Target, a putative phosphoribosyltransferase from Dehalococcoides: MKLLHQSLKDTLLDLVFPQQCLVCSKEGKLFCAQCSDSLSYITPPVCTLCGHHTGDDGVCPQCMSGKIHLDGLRSVFNFEGGIAQAIYALKYHNLRSVAPLLGTFLADYLKQNPIPADIVVPVPIHHSRLKYRGYNQSLLLARELCLHTGLKLDEHWLERSLSSAPQARAKSRTERLENVKNAFIFKYPTTTTPRVIIIDDVATTGATLNACAATLKEAGALSVWGLTIARER

Starting binder, a nanobody: EVQLLESGGGEVQPGGSLRLSCAASGFTLSDYWTHWYRQAPGKQREWVSTISYRGYKIYAESVKGRFTISRDNAKNTLYLQMSSLRAEDTAVYYCARADDDDGGEIVWGQGTLVTVKP

Predicted starting complex, target first:
Amino acid sequence: MKLLHQSLKDTLLDLVFPQQCLVCSKEGKLFCAQCSDSLSYITPPVCTLCGHHTGDDGVCPQCMSGKIHLDGLRSVFNFEGGIAQAIYALKYHNLRSVAPLLGTFLADYLKQNPIPADIVVPVPIHHSRLKYRGYNQSLLLARELCLHTGLKLDEHWLERSLSSAPQARAKSRTERLENVKNAFIFKYPTTTTPRVIIIDDVATTGATLNACAATLKEAGALSVWGLTIARER
Amino acid sequence: EVQLLESGGGEVQPGGSLRLSCAASGFTLSDYWTHWYRQAPGKQREWVSTISYRGYKIYAESVKGRFTISRDNAKNTLYLQMSSLRAEDTAVYYCARADDDDGGEIVWGQGTLVTVKP
Repeated sequence: MKLLHQSLKDTLLDLVFPQQCLVCSKEGKLFCAQCSDSLSYITPPVCTLCGHHTGDDGVCPQCMSGKIHLDGLRSVFNFEGGIAQAIYALKYHNLRSVAPLLGTFLADYLKQNPIPADIVVPVPIHHSRLKYRGYNQSLLLARELCLHTGLKLDEHWLERSLSSAPQARAKSRTERLENVKNAFIFKYPTTTTPRVIIIDDVATTGATLNACAATLKEAGALSVWGLTIARER
Repeated sequence: EVQLLESGGGEVQPGGSLRLSCAASGFTLSDYWTHWYRQAPGKQREWVSTISYRGYKIYAESVKGRFTISRDNAKNTLYLQMSSLRAEDTAVYYCARADDDDGGEIVWGQGTLVTVKP
């Protein structure tokens, strides 16, 4: 009865608001079977810390040269093709219905590649972007992941600092990485030592996730892993 | 100081073409995800196109197939090649610097006006 009611509601919504493939526009699903087959999964070997695809085991040169607060970072896909389209639909077209699909990819990844965790935390969005976009896409992804896995979500523990400007004035990636370390604050220390997964949609340098990890460890986290839908190669 | 300066706007007939330029100073353009946005009269600013660090290009559905984003790293300049222009493309066009992976603050240019005659 309960499953039948949910299935009927889903069918009625499809009749009014039919889904189309983000890549080819075929009706039916947000990714049709053909476009799903072309998704670029990141496969081993990967860097032990940042999860970037490598030719060898171990830690990549960039991670060896930096101060890393993350215990690891993993990404499901390379940022390209249909995944890039889906992430941008979520960010810029206000197509929130993409979030359940992307959250399924995160949940399936954790099933195949377990990361011990007690709590899921989304990367917080800067207030100027929140005003423009109307939602935090990383929070939407974290909610979907937690629905599928049963992991606890804490959407308020980590926040963006209200202080402005050093990152906006940064002239290089190296200077940006240095300046981002003060971009986050925690709302409260914990009396436990939780294992944390931080959720974001895309990783590039990992600087944002690393800064979040530093802040959460200062707040009392035992371990902090990043998990994203995609990363740039 | 970090600056973005757009140019290349003007009047054009429907079906015509324009190339917008965005000269960046005070930073290296290819170290960032960079974007084109537009704002039509009386409307909110809307996203048009993005080029990532590695040159991966993404377009809004309304401009896909008609607009091409590109970058010249030697000139530190972002471009938007617009073709098959329509009346609804009339707007002030802005370039922007943002790292979308960290959700940080956006740095905007001053804008350049594109008018497609009715």

The site includes an aromatic patch (target Phe79, Tyr88 and Tyr92), several arginines (target Arg129, Arg169 and Arg176), and loops bearing target Thr204 and Glu232. Numbering is sequential along each chain rather than by antibody convention, and every substitution is in the binder. All structures and outcomes here are computed predictions, untested by experiment.

Does Tyr53Arg with Ala98Phe strengthen the starting binder's hold? In CDR2, Tyr53 rests against target Arg173, Thr204 and Glu232; in CDR3, Ala98 grazes target Arg129.

No, predicted binding stays roughly where it was, so the starting design remains the current lead. Phe98 meets target Arg129, while Arg53 forms a salt bridge with target Glu232. Repulsion from nearby target Arg173 and Arg176 may cancel those gains.

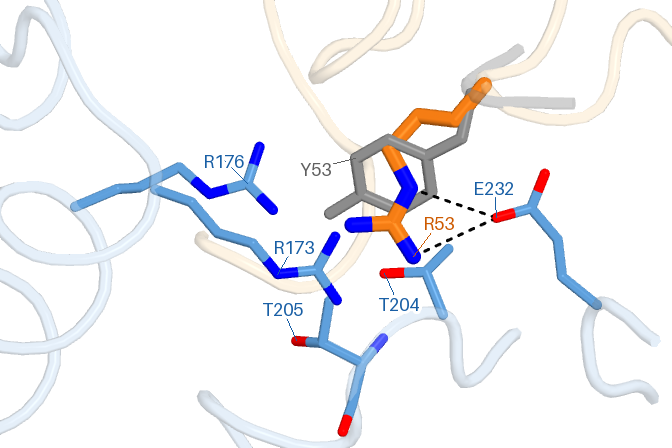
Tyr53Arg (old side chain gray, new orange) is shown with target Arg173, Arg176 and Glu232 (blue). Only one of the repeated predictions is pictured each time, with dashes for its possible hydrogen bonds; some don't hold up in repeat predictions, and the text doesn't count them.

If the current lead acquires Ser52Leu and Arg54Lys in CDR2, which way does binding move? Ser52 hydrogen-bonds to target Glu232; Arg54 lies against target Glu232 and Arg233, bonding to the latter's backbone.

Probably nowhere; the prediction is flat. Lys54 keeps the backbone bond, and Leu52 contacts target Phe79 and Glu232, perhaps compensating for the serine's lost hydrogen bond.

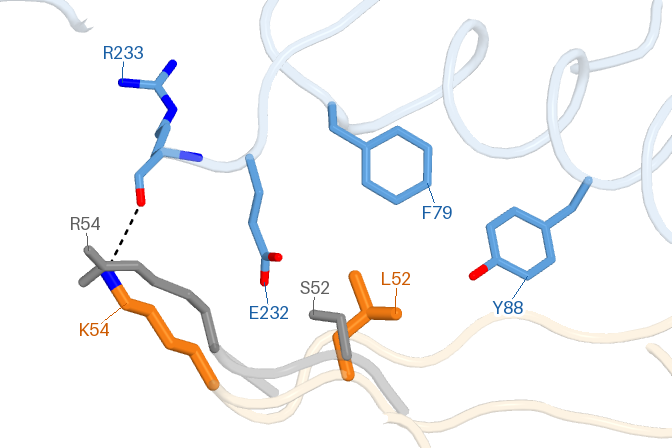
Ser52Leu and Arg54Lys appear with target Phe79, Glu232 and Arg233.

Could you check whether a candidate with Tyr56Phe and Asp102Glu beats the current lead? Tyr56 in CDR2 touches target Phe79, Glu80 and Ala84 and hydrogen-bonds to the backbone of target Gly81. Asp102 in CDR3 bonds to target Gln167 and, through its own backbone, target Arg160.

It is predicted to be a poorer binder. No reliable pose emerges, so contacts cannot show whether the missing hydroxyl or the longer acid is responsible.

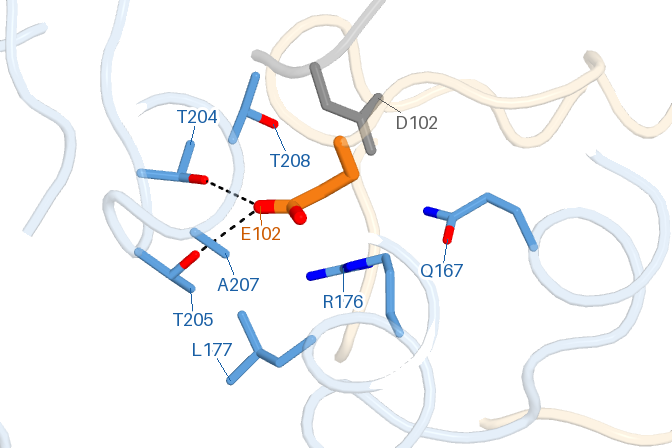
Asp102Glu is shown with target Gln167, Arg176 and Thr204.

Does a candidate with Ser52Tyr and Arg54Asn gain or lose affinity? The outgoing serine bonds to target Glu232, and the arginine to the backbone of target Arg233.

It loses predicted affinity. Its placement is uncertain, though a tyrosine ring might crowd a space that accepts leucine, or asparagine might fall short of the target backbone.

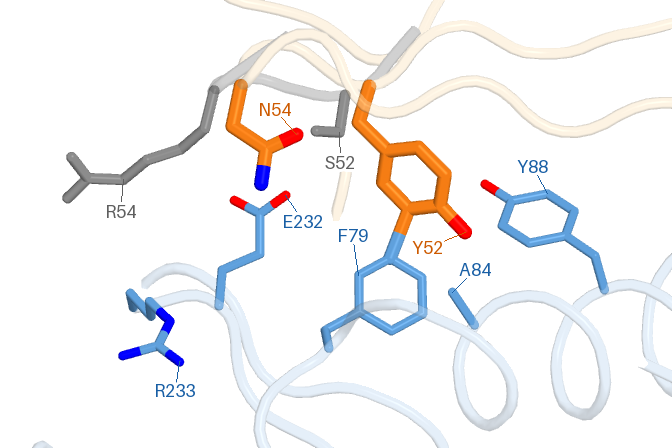
Ser52Tyr and Arg54Asn appear with target Phe79, Glu232 and Arg233.

Arg54Thr with Glu105Met makes a better binder: agree or disagree? Arg54 contacts target Glu232 and Arg233, while Glu105 in CDR3 leans on target His126.

Disagree; it is expected to bind worse. There is no dependable pose to inspect. Threonine may lack the reach of arginine or lysine, but the methionine could also be responsible.

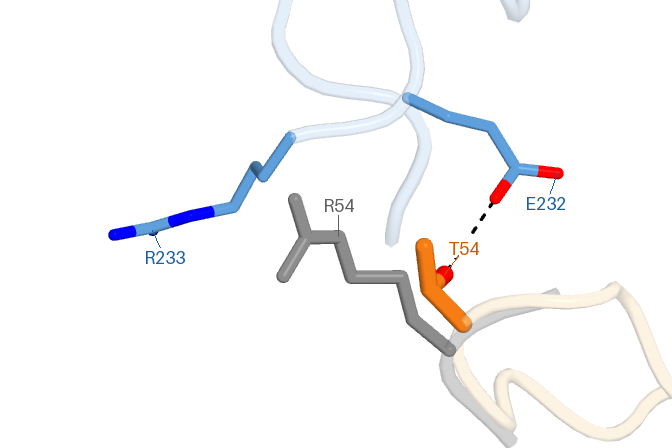
Arg54Thr is drawn with target Glu232 and Arg233.

Do Gly26Gln and Asp99Ala tighten the binder's grip? Gly26 in CDR1 brushes target Lys171, and Asp99 in CDR3 forms a salt bridge with target Arg176.

No, modelled binding gets weaker. The new contacts are unresolved, but alanine cannot make that salt bridge, a plausible cost that this pairing does not isolate.

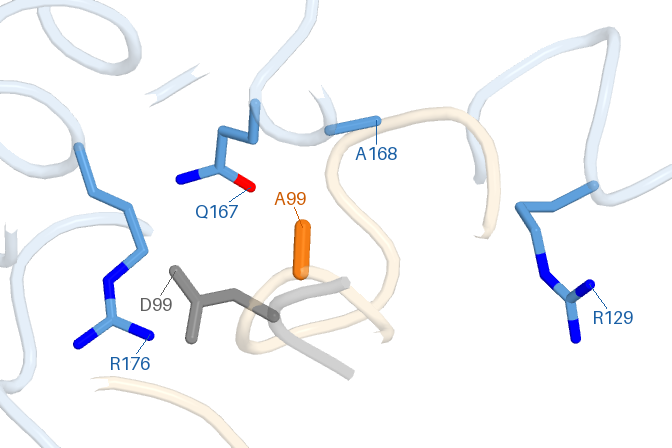
Asp99Ala appears with target Arg129 and Arg176.

Suppose the current lead takes on Thr28Gln and Tyr56Lys: where does binding go? Thr28 in CDR1 skims target Lys171, while Tyr56 covers target Phe79, Glu80 and Ala84.

Most likely downward, according to the prediction. No trustworthy pose explains why, although a charged lysine may be poorly suited to this partly nonpolar patch.

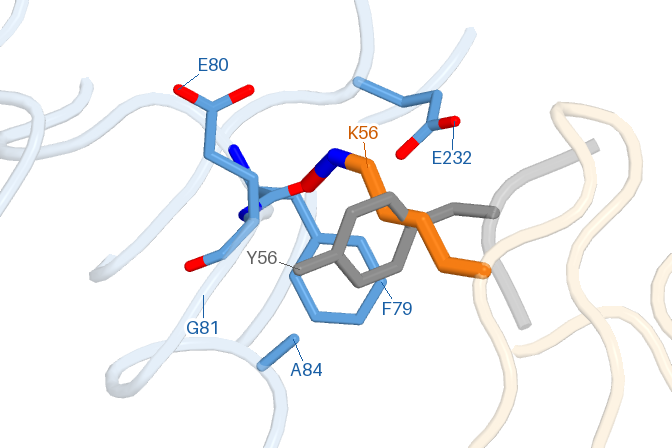
Tyr56Lys is shown with target Phe79, Glu80 and Ala84.

Is the Ile58Leu candidate a better binder than the current lead? Ile58 in CDR2 sits against target Ala84 and Tyr88.

No, they are predicted to be on par. Leu58 keeps those neighbors and adds target Phe79 and Gln85. Either hydrophobic side chain seems adequate, and the starting design still leads.

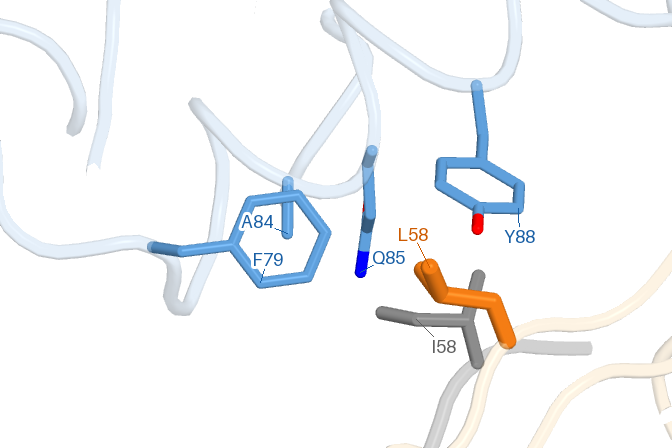
Ile58Leu appears with target Phe79, Ala84, Gln85 and Tyr88.

Is affinity gained or lost with Asp101Glu and Glu105Met? Asp101 in CDR3 hydrogen-bonds to the side chain and backbone of target Thr204, and Glu105 touches target His126.

Computed affinity falls, and the pose is unsettled. The longer acid may fit the threonine's loop poorly, but Glu105Met, also present in an earlier weaker candidate, remains a suspect.

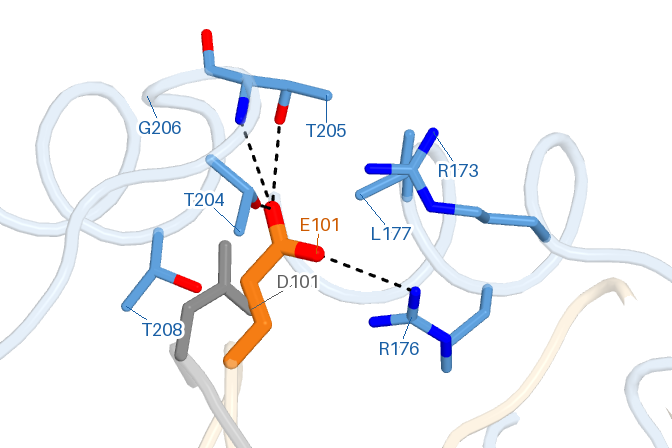
Asp101Glu is drawn with target Thr204, Thr205 and Thr208.

Would you agree that Tyr53Thr with Glu105His improves on the current lead? Tyr53 lies against target Arg173, Thr204 and Glu232, and Glu105 against target His126.

Agreed; it is predicted to bind better and becomes the current lead. Thr53 hydrogen-bonds to target Glu232, and His105 contacts target Ser164. Binder Tyr37 trades packing against target Tyr132 for a hydrogen bond to target Tyr92, while CDR1 loses some packing. Threonine may help by engaging the glutamate without the repulsion arginine brings, though neither substitution is tested alone.

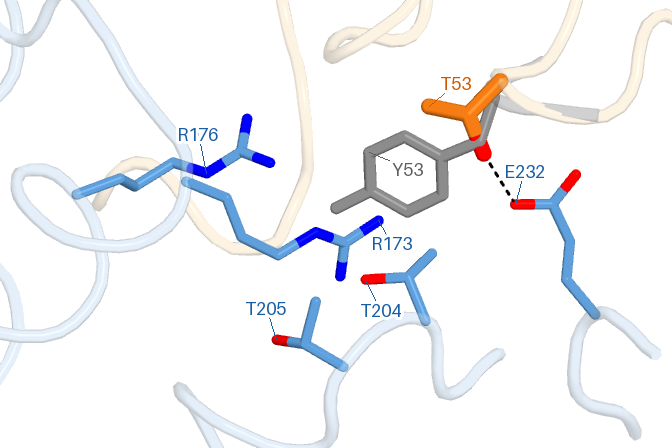
Tyr53Thr appears with target Arg173, Thr204 and Glu232.

Does Phe27Glu strengthen the new lead's hold? Phe27 in CDR1 now only grazes target Lys171.

No, predicted binding gets much weaker, with no credible pose. So slight a contact does not explain the drop; the phenylalanine may instead support the shape of CDR1.

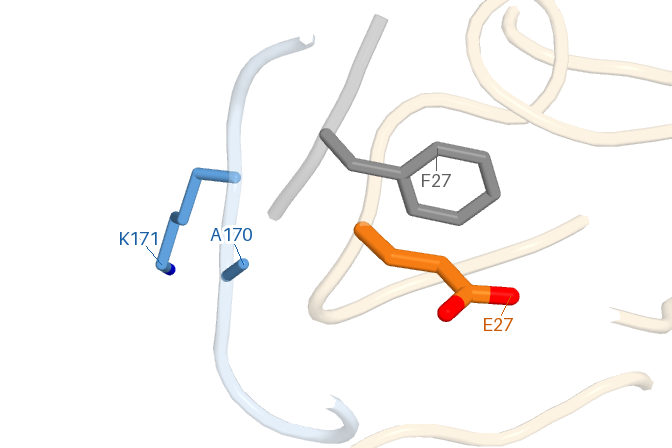
Phe27Glu is shown with target Ala170 and Lys171.

Which direction would binding take with Tyr32Lys and Arg54Met? Tyr32 in CDR1 bonds to the backbone of target Ala170 and rests on target Arg176. Arg54 hydrogen-bonds with target Glu232 and Arg233.

Sharply downward, by prediction. The geometry is uncertain, but lysine could repel target Arg176, and methionine's side chain cannot donate a hydrogen bond. Either or both may matter.

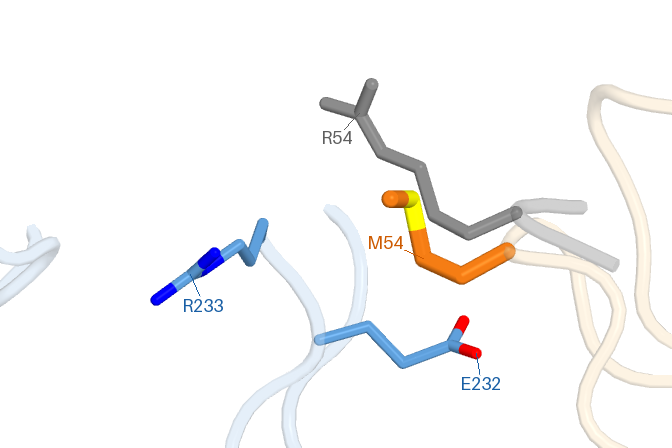
Arg54Met appears with target Glu232 and Arg233.

Can you tell whether His105Glu with Ile106Glu gives a better binder? In CDR3, His105 contacts target Ser164, and Ile106 lies against target Arg129.

It is the better binder as modelled, and both substitutions carry forward. Glu106 keeps the packing and adds a salt bridge to target Arg129, while the restored Glu105 scarcely reaches target Gln167 and Ala168. The charge pairing is a plausible reason, but the two effects are not separated.

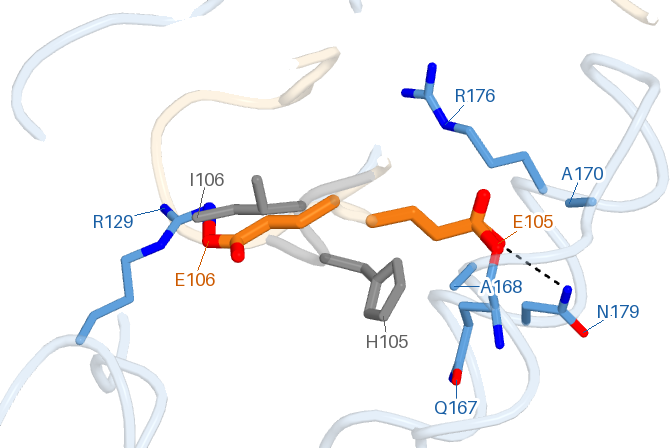
His105Glu and Ile106Glu appear with target Arg129, Gln167 and Ala168, the old binder overlaid on the new pose.

Does the current lead gain or lose affinity with Asp99Gly and Asp101Glu? Asp99 makes its salt bridge with target Arg176, while Asp101 now lightly touches target Val202, Ala203 and Thr204.

It loses a great deal of predicted affinity and has no well-defined pose. Glycine removes the charge and may loosen CDR3, and the longer acid may again be hard to accommodate.

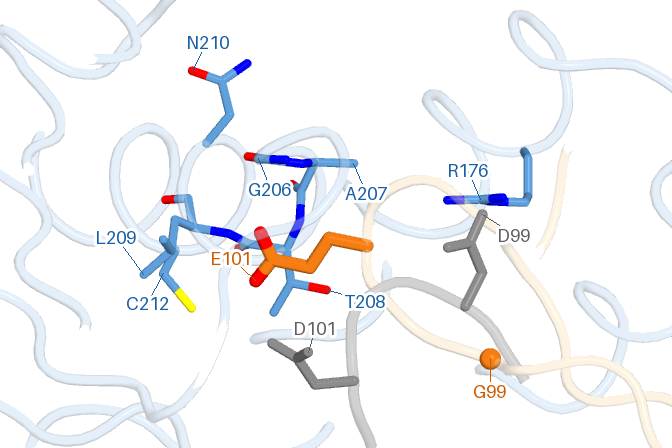
Asp99Gly and Asp101Glu are overlaid on the earlier design's pose, with target Arg176, Gly206 and Thr208.

Tyr56Val improves on the current lead: agree or disagree? Tyr56 still touches target Phe79, Glu80 and Ala84 and bonds to the backbone of target Gly81.

Agree; it is predicted to bind better and is kept. Val56 retains only the packing against target Phe79 and Glu80, so local contacts do not explain the gain. A compact nonpolar side chain may let the binder settle more comfortably.

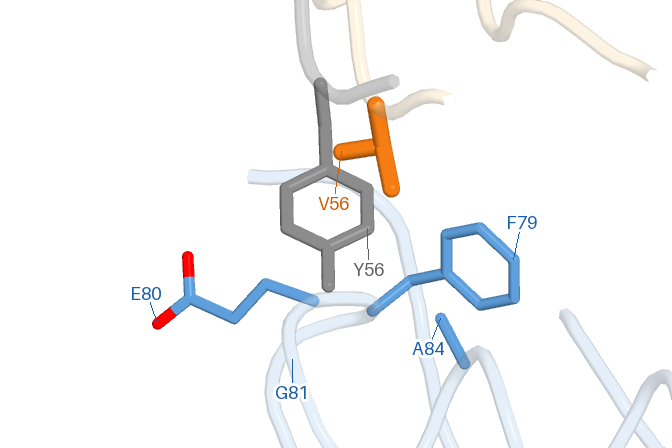
Tyr56Val is drawn with target Phe79, Glu80, Gly81 and Ala84.

The best design overall carries Tyr53Thr, Tyr56Val and Ile106Glu, and is predicted to bind far better than the start: EVQLLESGGGEVQPGGSLRLSCAASGFTLSDYWTHWYRQAPGKQREWVSTISTRGVKIYAESVKGRFTISRDNAKNTLYLQMSSLRAEDTAVYYCARADDDDGGEEVWGQGTLVTVKP

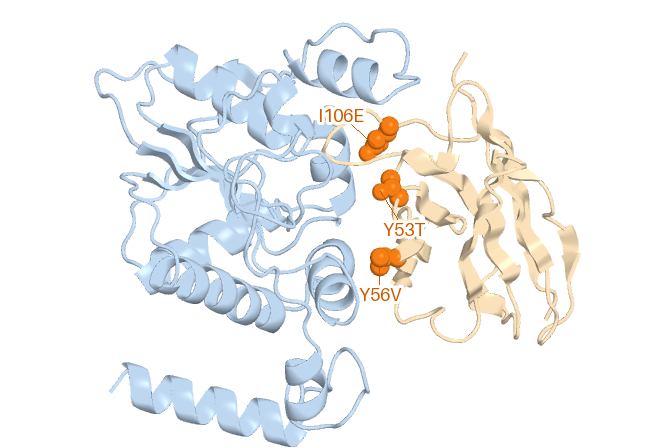
The final complex shows the target in pale blue, the binder in pale orange and the changed side chains as orange spheres.

The predictions favor hydrophobic cover for the target's aromatic patch, supplied by binder Trp33, Trp47, a compact Val56, and isoleucine or leucine at 58. Around target Glu232 and Arg233, they favor hydrogen-bond donors: small ones at binder Ser52 and Thr53, and a long one at Arg54, though Leu52 with Lys54 is tolerated.

They also favor an acidic CDR3, with binder Asp100 and Glu106 pairing with target Arg129, and the short Asp101 bonding to target Thr204, Thr205 and Thr208 in the final model. They disfavor glutamate at binder position 27. On evidence from paired substitutions only, they also discourage removing the binder's Asp99, lengthening Asp101 or Asp102, making position 54 neutral, or placing lysine at 32 or 56, tyrosine at 52, or methionine at 105.